Shaping a minibinder for an archaeal cobalt chelatase

A lone tryptophan marks our site on cobalt chelatase from Archaea, a surface built from strands and cysteine-rich loops. The target sequence, which may be one domain of the protein, is: MIPKVTICNGCCCGRIEIGNKPVPLDELKRAWVEQDLQGAVKLSSTYCLGPCSMNNVALLTIEGKRVWLGKLDDKIHYDAIVEWGVKISQNPDDSDLPDILKPLRFVPN

We begin with this minibinder of 70 residues: SIIIIKIIIIILKIIQEIIEKKIDIVIKLLEESEDPEDRIILEAIMEELHHFHIFLFELIDDFEDEEEEQ

The two are predicted to dock like this:
């Protein structure tokens, strides 16, 4: 099984009409191509991933382990997800989370 | 067999779509509700819908991984 990044976009994530931050899904797709990640790390999106209070949400999956990230509200957070993808693509055994993302980790109820 | 796995994935995705429509309804009710007690109930319902959606997402993901291994 290859590592996966799942981006929430639709439910509460990306709903700028209610004050939530946009989800840069097109930018992430471009980064996946630019970094040649498509064969090493799967990028997917889904309508809903978690509680609305934690929007915007993403899920990182590696070897059946799940890392839930919430409050993704800045480009630097998504850049760090790309950084994680690049690191895993080069060394799958080194799955450490970039420091900027560590405080965004949460446990869904 | 791979045909059975494909049928399961289709069924699970249909159920997932139904749950997503229910989430949309609860979101709309939360946007319209100002009564704190109603909001507490709606948020509890939303939490359970999110739990089920995550369960379906993970289950579909597991079956899609098995399909690729076939």
């Amino acid at each position: 099984m290859i590592p996966k990044v799942t981006i929430c976009n639709g439910c509460c994530c990306g709903r700028i009409e209610i004050g939530n931050k946009p989800v840069p899904l097109d930018e992430l797709k471009r980064a996946w191509v630019e970094q040649d990640l498509q064969g090493a790390v799967k990028l997917s999106s889904t309508y809903c991933l978690g509680p609305c209070s934690m929007n915007n949400v993403a899920l990182l999956t590696i070897e059946g382990k799940r890392v839930w990230l919430g409050k993704l509200d800045d480009k630097i957070h998504y850049d760090a997800i790309v950084e994680w993808g690049v690191k895993i693509s080069q060394n799958p055994d080194d799955s450490d989370l970039p420091d900027i993302l560590k405080p965004l980790r949460f446990v869904p109820n | 067999s791979i045909i059975i796995i494909k049928i399961i994935i289709i069924i699970l995705k249909i159920i997932q779509e139904i749950i997503e429509k229910k989430i949309d309804i609860v979101i709309k009710l939360l946007e319209e509700s100002e009564d704190p007690e109603d909001r507490i109930i709606l948020e509890a319902i939303m939490e359970e819908l999110h739990h089920f959606h995550i369960f379906l997402f993970e289950l579909i993901d597991d079956f899609e991984d098995e399909e690729e291994e076939q």

Each candidate is made from the best design so far, which we call the parent sequence. Every structure here is computed rather than measured, as is every verdict on whether binding gains, suffers or holds steady.

1. What happens if we make I23L and E31W in the binder's first helix and D65M in its second? The starting design has no reliable placement on the target, so we cannot say what the old residues touch. Together the changes are predicted to be harmless, but no help. The candidate is also unplaced, and we keep the parent sequence.

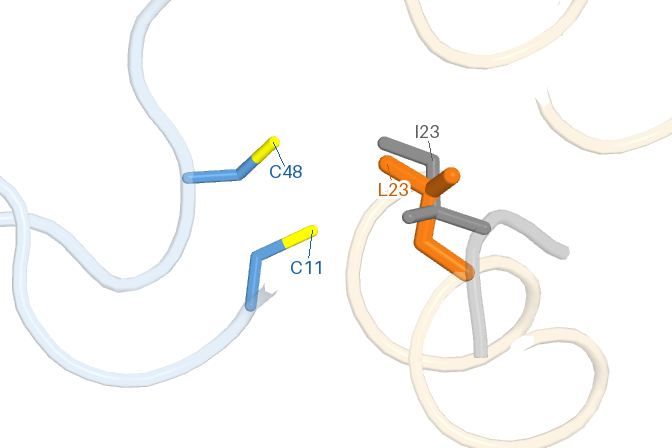
The binder's I23L change, with the old side chain in gray, the new one in orange and target residues C11 and C48 in blue. In every panel, a dashed line is a polar contact in that particular model; the description keeps to bonds found in a majority of the models.

2. What about E20Q and E31D in the first helix, with D65E in the second? Again the old residues have no known partners. By the model, this candidate is about as likely to bind as the parent sequence. Removing one charge and resizing two acids leaves its position uncertain, and nothing carries forward.

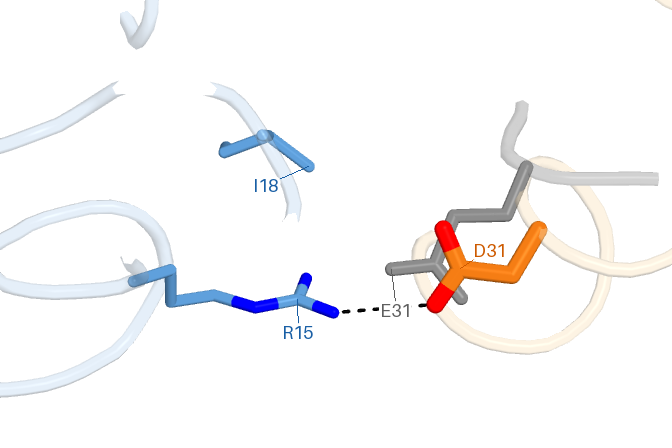
The binder's E31D change, shown with target residues R15 and I18.

3. How does the binder fare with E20R in the first helix and F57D and E69G in the second? We still have no contacts to consult. The set is predicted to be harmful, and we drop it. Trading an aromatic ring for an acid may remove useful hydrophobic surface, but without a dependable complex we cannot assign blame.

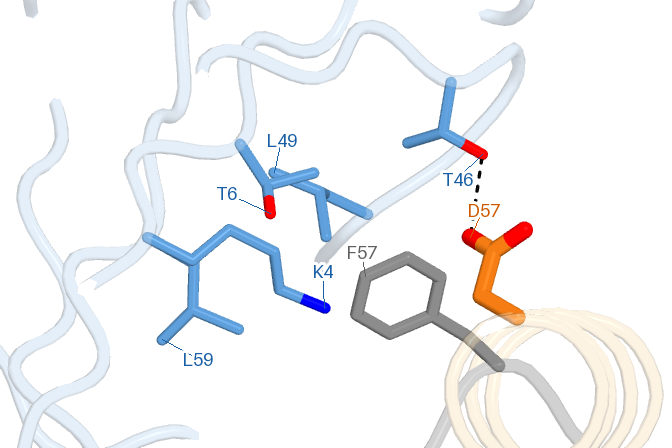
F57D on the binder, with the target's K4, T6, T46, L49 and L59.

4. Suppose we combine I27W in the first helix with E47D and H50T in the second: what follows? None of the old side chains has an established contact. Predicted binding stays about level. The binder still finds no definite seat, so there is no interface to interpret, and the parent sequence stands.

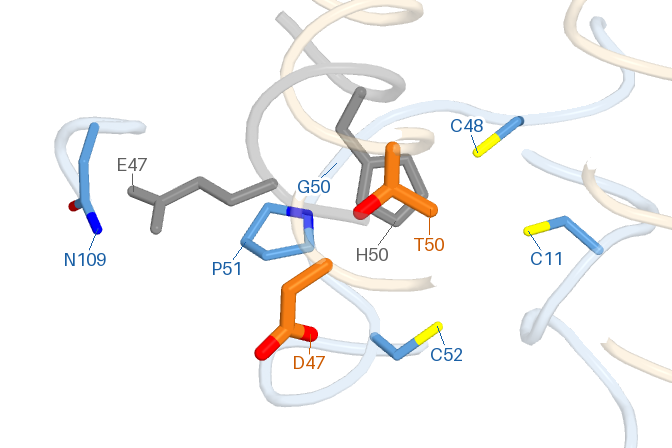
The binder's H50T and E47D changes, with target residues including C11, C48, G50, P51 and C52.

5. What do we get from E20R and D24E in the first helix, with E58L in the second? All three old residues are acids without known partners. This candidate is more likely to bind, by the model, and becomes the parent sequence. Now we have a credible complex. The binder's R20 and E24 lie against target Y47, with E24 also hydrogen bonding to it, while binder L58 rests on target R66 and W68. Leucine plausibly suits the tryptophan ring better than an acid does, and glutamate reaches farther than aspartate, but the credit belongs to the set.

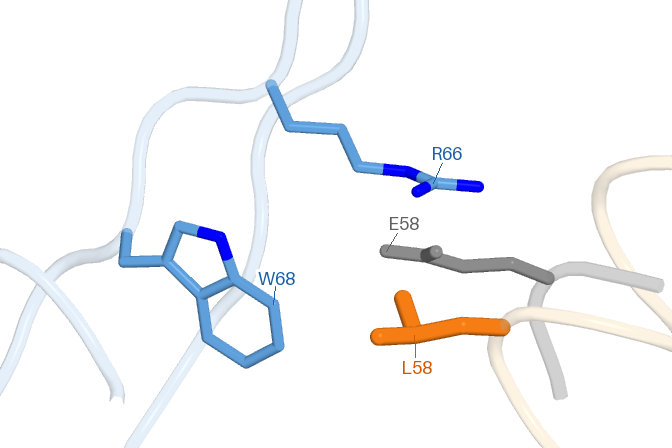
E58L on the binder, beside the target's R66 and W68.

6. What does F57L do on its own? In the second helix, F57 lies across the target's strand residues T6, T46 and L59 and its loop residue L49. The change is predicted to be harmful, so F57 stays. With leucine, the binder loses its clear placement. Both side chains are hydrophobic, which suggests that this patch also needs the size or flat face of the ring.

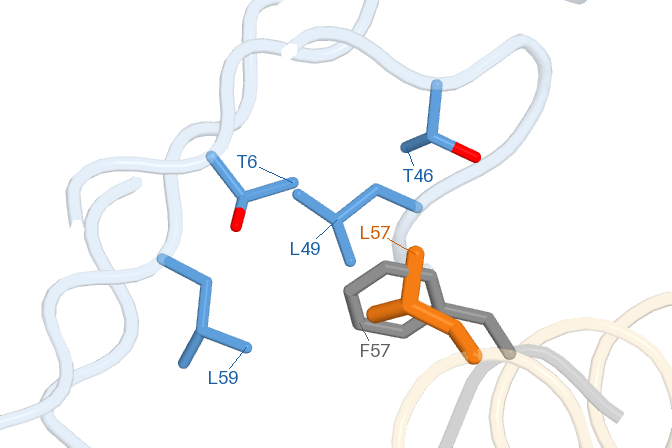
The binder's F57L change, with target residues T6, T46, L49 and L59.

7. How about D61Q, one turn farther along that helix? D61 forms salt bridges with the target's K4 and R66. The model finds this change harmless, without a gain, and we retain D61. Glutamine leans on K4 and hydrogen bonds to R66, so neutral polar contacts can apparently stand in for the charged ones.

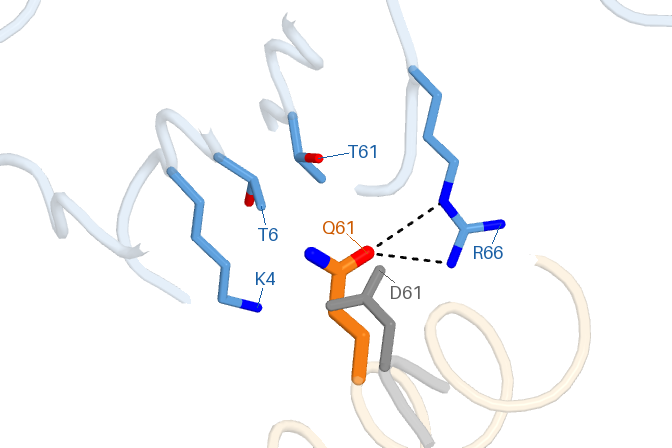
D61Q on the binder, with the target's K4, T6, T61 and R66.

8. Where do E24N, E31Q and L58F take us? In the first helix, E24 touches and hydrogen bonds to target Y47, and E31 pairs with target R15. In the second, L58 meets target R66 and W68. The candidate is less likely to bind, by the model, and is set aside. Its placement is uncertain. A shorter reach at 24, a missing charge at 31 or extra bulk at 58 could each contribute.

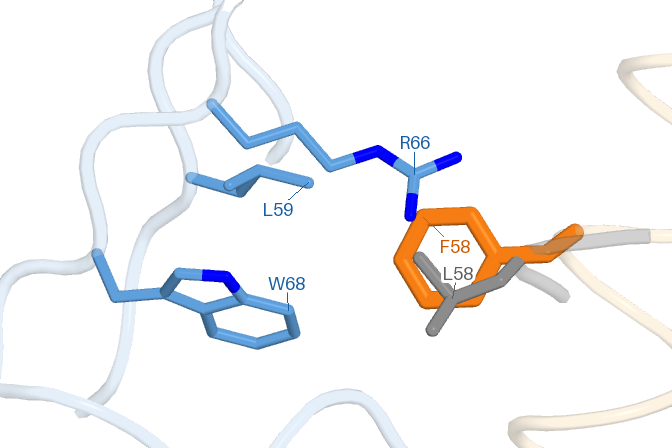
The binder's L58F change, with target residues L59, R66 and W68.

9. What if R20E reverses a charge in the first helix? R20 rests against the target's Y47. The reversal is predicted to be harmless, and the parent sequence stays as it is. Glutamate lies on the same tyrosine, although binder I54 loses its contact with target C48. Charge seems to matter little here, so the earlier gain probably owes more to D24E, E58L or both.

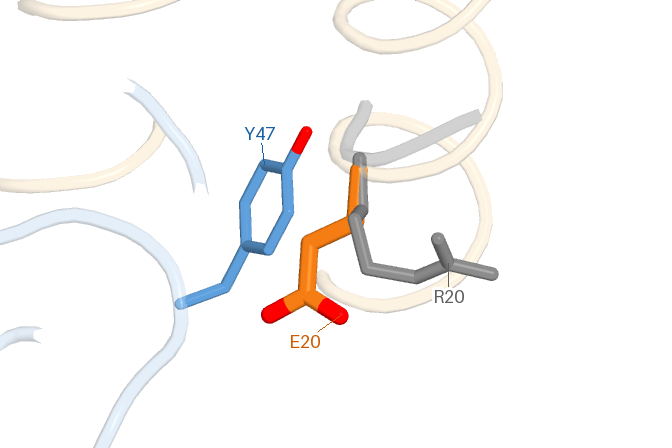
R20E on the binder, beside the target's Y47.

10. What would you expect from I27Y? This isoleucine in the first helix touches R15, in a target loop. The change is predicted to be helpful, and Y27 enters the parent sequence. Tyrosine keeps the contact with R15 and also reaches target C11. Its longer, flatter side chain probably covers more of the loop, and aromatic rings are generally good neighbors for arginine.

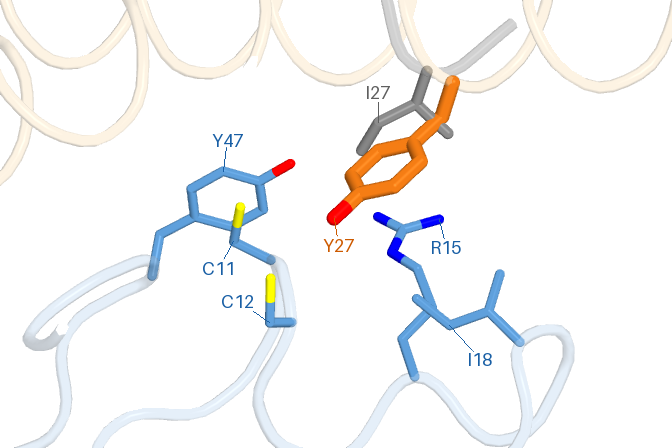
The binder's I27Y change, with target residues C11, C12, R15, I18 and Y47.

11. How do R20Q, F57M and D62R work together? R20 touches target Y47, F57 covers target T6, T46, L49 and L59, and D62, in the second helix, forms a salt bridge with target R66. By the model, the candidate is far less likely to bind, and we discard it. No trustworthy complex emerges. Losing the ring and setting one arginine opposite another are both plausible causes.

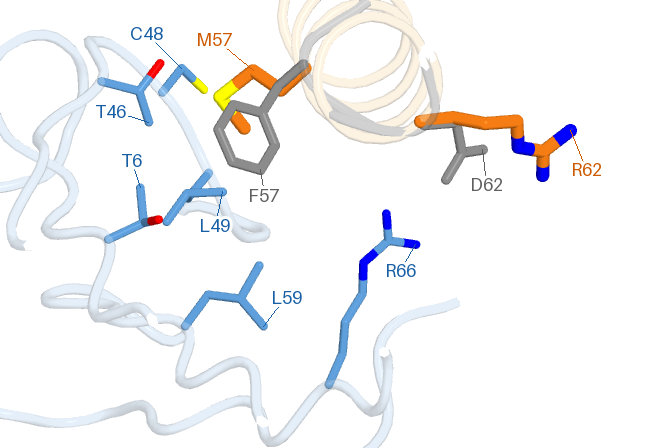
The binder's F57M and D62R changes, overlaid on the parent sequence's pose, with target residues T6, T46, C48, L49, L59 and R66.

12. And if F57M comes with R20E and D65N? R20 and F57 have the partners just described, while D65, late in the second helix, touches the target's M1. This combination is predicted to be very harmful and goes no further. The binder has no settled position. Since R20E alone is tolerated in an earlier parent sequence, suspicion falls on the lost ring, though D65N may contribute.

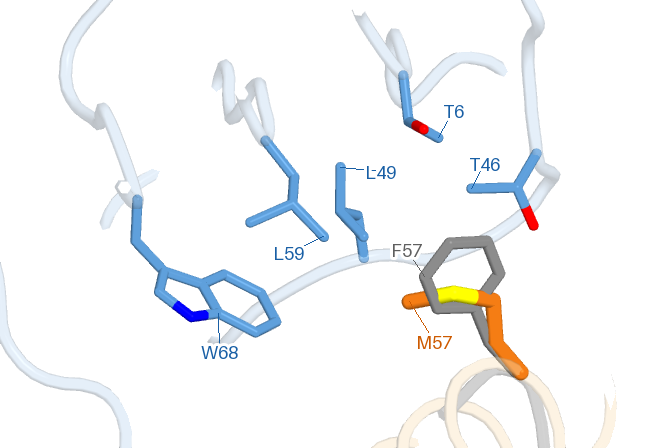
F57M on the binder, with the target's T6, T46, L49, L59 and W68.

13. What comes of F57I, D61T and D65R, all in the second helix? F57 sits on its threonine and leucine patch, D61 pairs with target K4 and R66, and D65 meets target M1. Binding becomes much less likely, by the model, so the parent sequence remains. We cannot read new contacts with confidence. Isoleucine may fill the ring's space poorly, and the added positive charge may sit badly beside the target's basic residues.

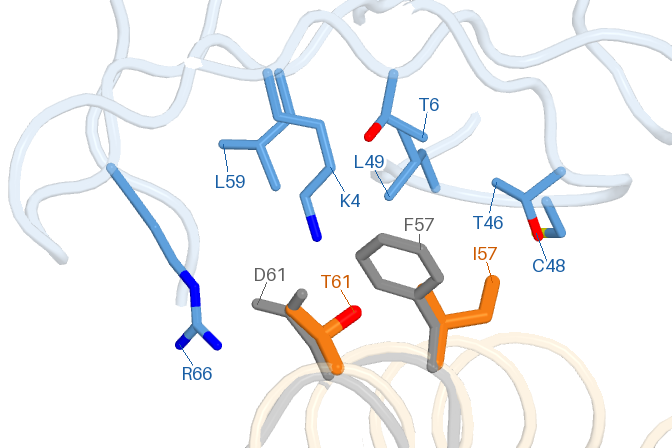
The binder's F57I and D61T changes, overlaid on the parent sequence's pose, with target residues including K4, T6, T46, L49 and R66.

14. What is the effect of I54G? From the second helix, I54 presses on the target loop at C48, L49 and G50. The model rates the change helpful, and we carry it forward. Glycine only grazes those residues, and binder F57 loses touch with target L59. The contacts alone do not explain the gain, especially as glycine usually destabilizes a helix. Perhaps removing the side chain relieves crowding against the loop.

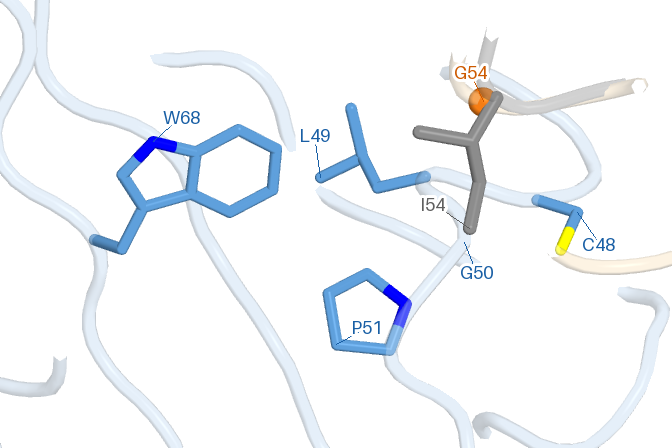
I54G on the binder, with the target's C48, L49, G50, P51 and W68.

15. What should we make of E31R in the first helix? In the present parent sequence, E31 has no lasting partner on the target. The change is predicted to be harmless, with no benefit, and is not adopted. Arginine finds no regular partner either, which suggests that the earlier salt bridge from this position to target R15 is now dispensable.

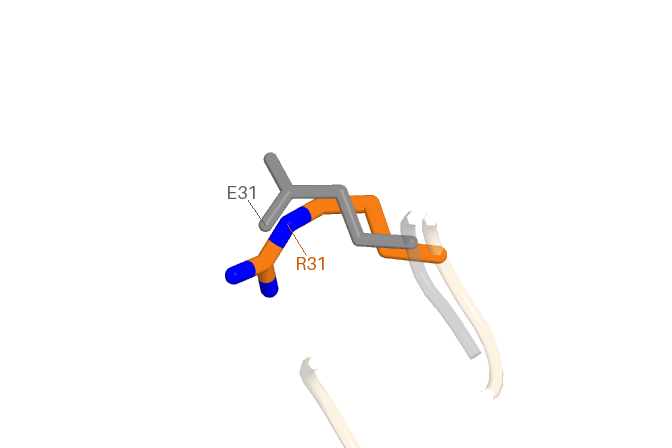
The binder's E31R change, with no target residue near enough to be drawn.

16. How does the second helix respond to H50A, H53Y and D61Q? H50 touches target C11, C48 and C52. H53 lies on target Y47 and C48, hydrogen bonding to the latter's backbone, and D61 pairs with target K4 and R66. The trio is predicted to be helpful and joins the parent sequence. A50 just brushes those cysteines and target G50, Y53 keeps the packing without the hydrogen bond, and Q61 hydrogen bonds to R66. Elsewhere, binder H51 now meets target G50, and binder D65 forms a salt bridge with K4. Less bulk at 50 and a larger ring at 53 may seat the helix better, though neither change is tested alone.

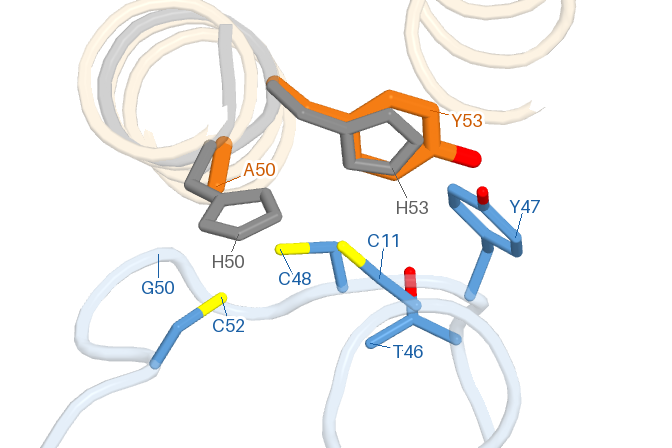
H50A and H53Y on the binder, with the target's C11, T46, Y47, C48, G50 and C52.

17. What happens with G54N? The glycine makes only glancing contact with target C48, L49 and G50. This candidate is far less likely to bind, by the model, and G54 stays. Asparagine rests on L49 and hydrogen bonds to the backbone of G50, but binder H51 loses its contact with G50. As with isoleucine, a side chain here may hold the helix off the loop, and one hydrogen bond may not repay the cost of burying an amide.

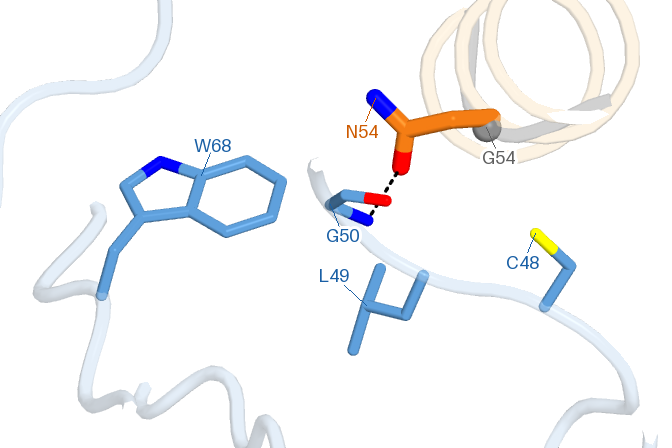
The binder's G54N change, with target residues C48, L49, G50 and W68.

18. What about R20Y, A50E and F57Y together? R20 lies on target Y47, A50 skims target C11, C48, G50 and C52, and F57 covers target T6, T46 and L49. The set is predicted to be very harmful, and we leave it behind. Both tyrosines keep their predecessors' partners, and E50 presses on the cysteines. Binder Y27 gains a hydrogen bond to target R15, but binder I23 leaves target C11, and binder E24 loses its salt bridge to R15 and hydrogen bond to Y47. An acid among the cysteines or a hydroxyl at 57 may shift the binder, though we cannot separate the three changes.

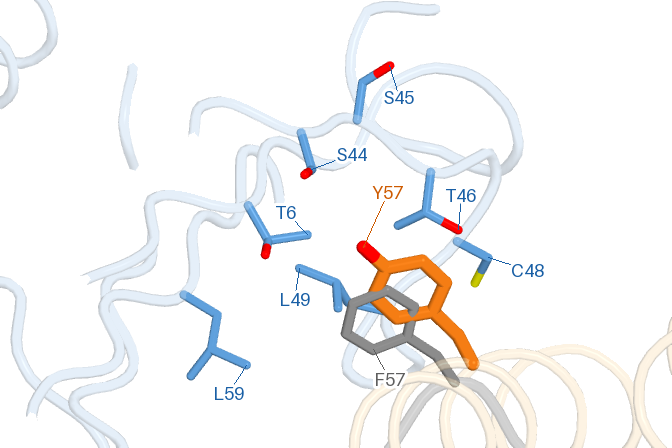
F57Y on the binder, with target residues including T6, T46, L49 and L59.

19. How does H51L fare? H51, in the second helix, rests against the target's G50. By the model, binding is about as likely as before, so we keep histidine. Leucine makes the same contact, suggesting that this spot does not depend on histidine's polar ring.

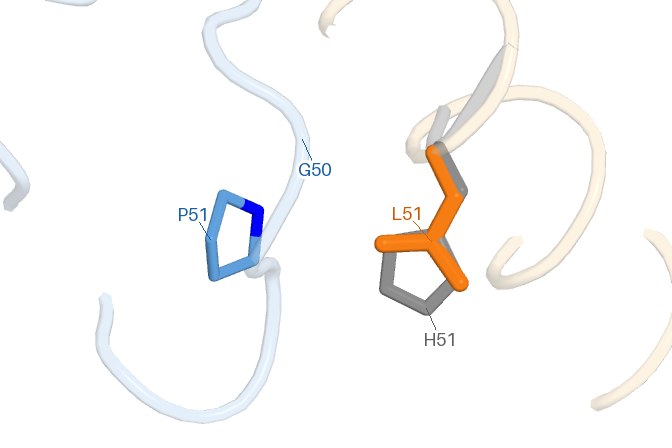
The binder's H51L change, beside target residues G50 and P51.

The best design overall is candidate 16, which carries E20R, D24E, I27Y, H50A, H53Y, I54G, E58L and D61Q. By the model, it is far more likely to bind than the starting design, and its interface is predicted with confidence. Its sequence is: SIIIIKIIIIILKIIQEIIRKKIEIVYKLLEESEDPEDRIILEAIMEELAHFYGFLFLLIQDFEDEEEEQ

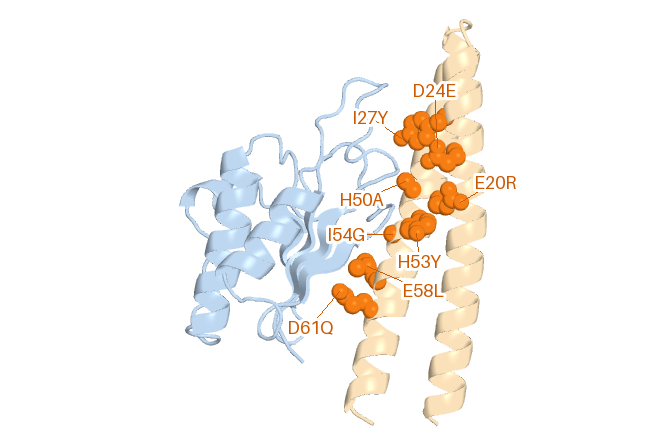
The whole final complex, with the target in pale blue, the binder in pale orange and the side chains that differ from the start as orange spheres.

So what does this target want from a binder? On the first helix, the predictions favor tyrosine at 27, lying against target C11, R15 and I18. Beside it, the favored design has glutamate at 24 to engage target R15 and Y47, and isoleucine at 23 against target C11 and Y47. Positions 20 and 31 accept either charge.

On the second helix, the predictions favor phenylalanine at 57, over target T6, T46 and L49, and glycine at 54, where the target loop passes close. Alanine at 50 by the cysteines, tyrosine at 53 on target Y47 and C48, and leucine at 58 on target R66 and W68 are supported only as parts of combined changes. Acids at 62 and 65 complement target R66 and K4, while 61 takes aspartate or glutamine and 51 takes histidine or leucine.

The predictions argue against replacing the binder's F57, since every candidate that does so fares worse, although only leucine is tested alone. They also disfavor isoleucine or asparagine at 54 and, less certainly, an acid at 50 or arginine at 62 or 65.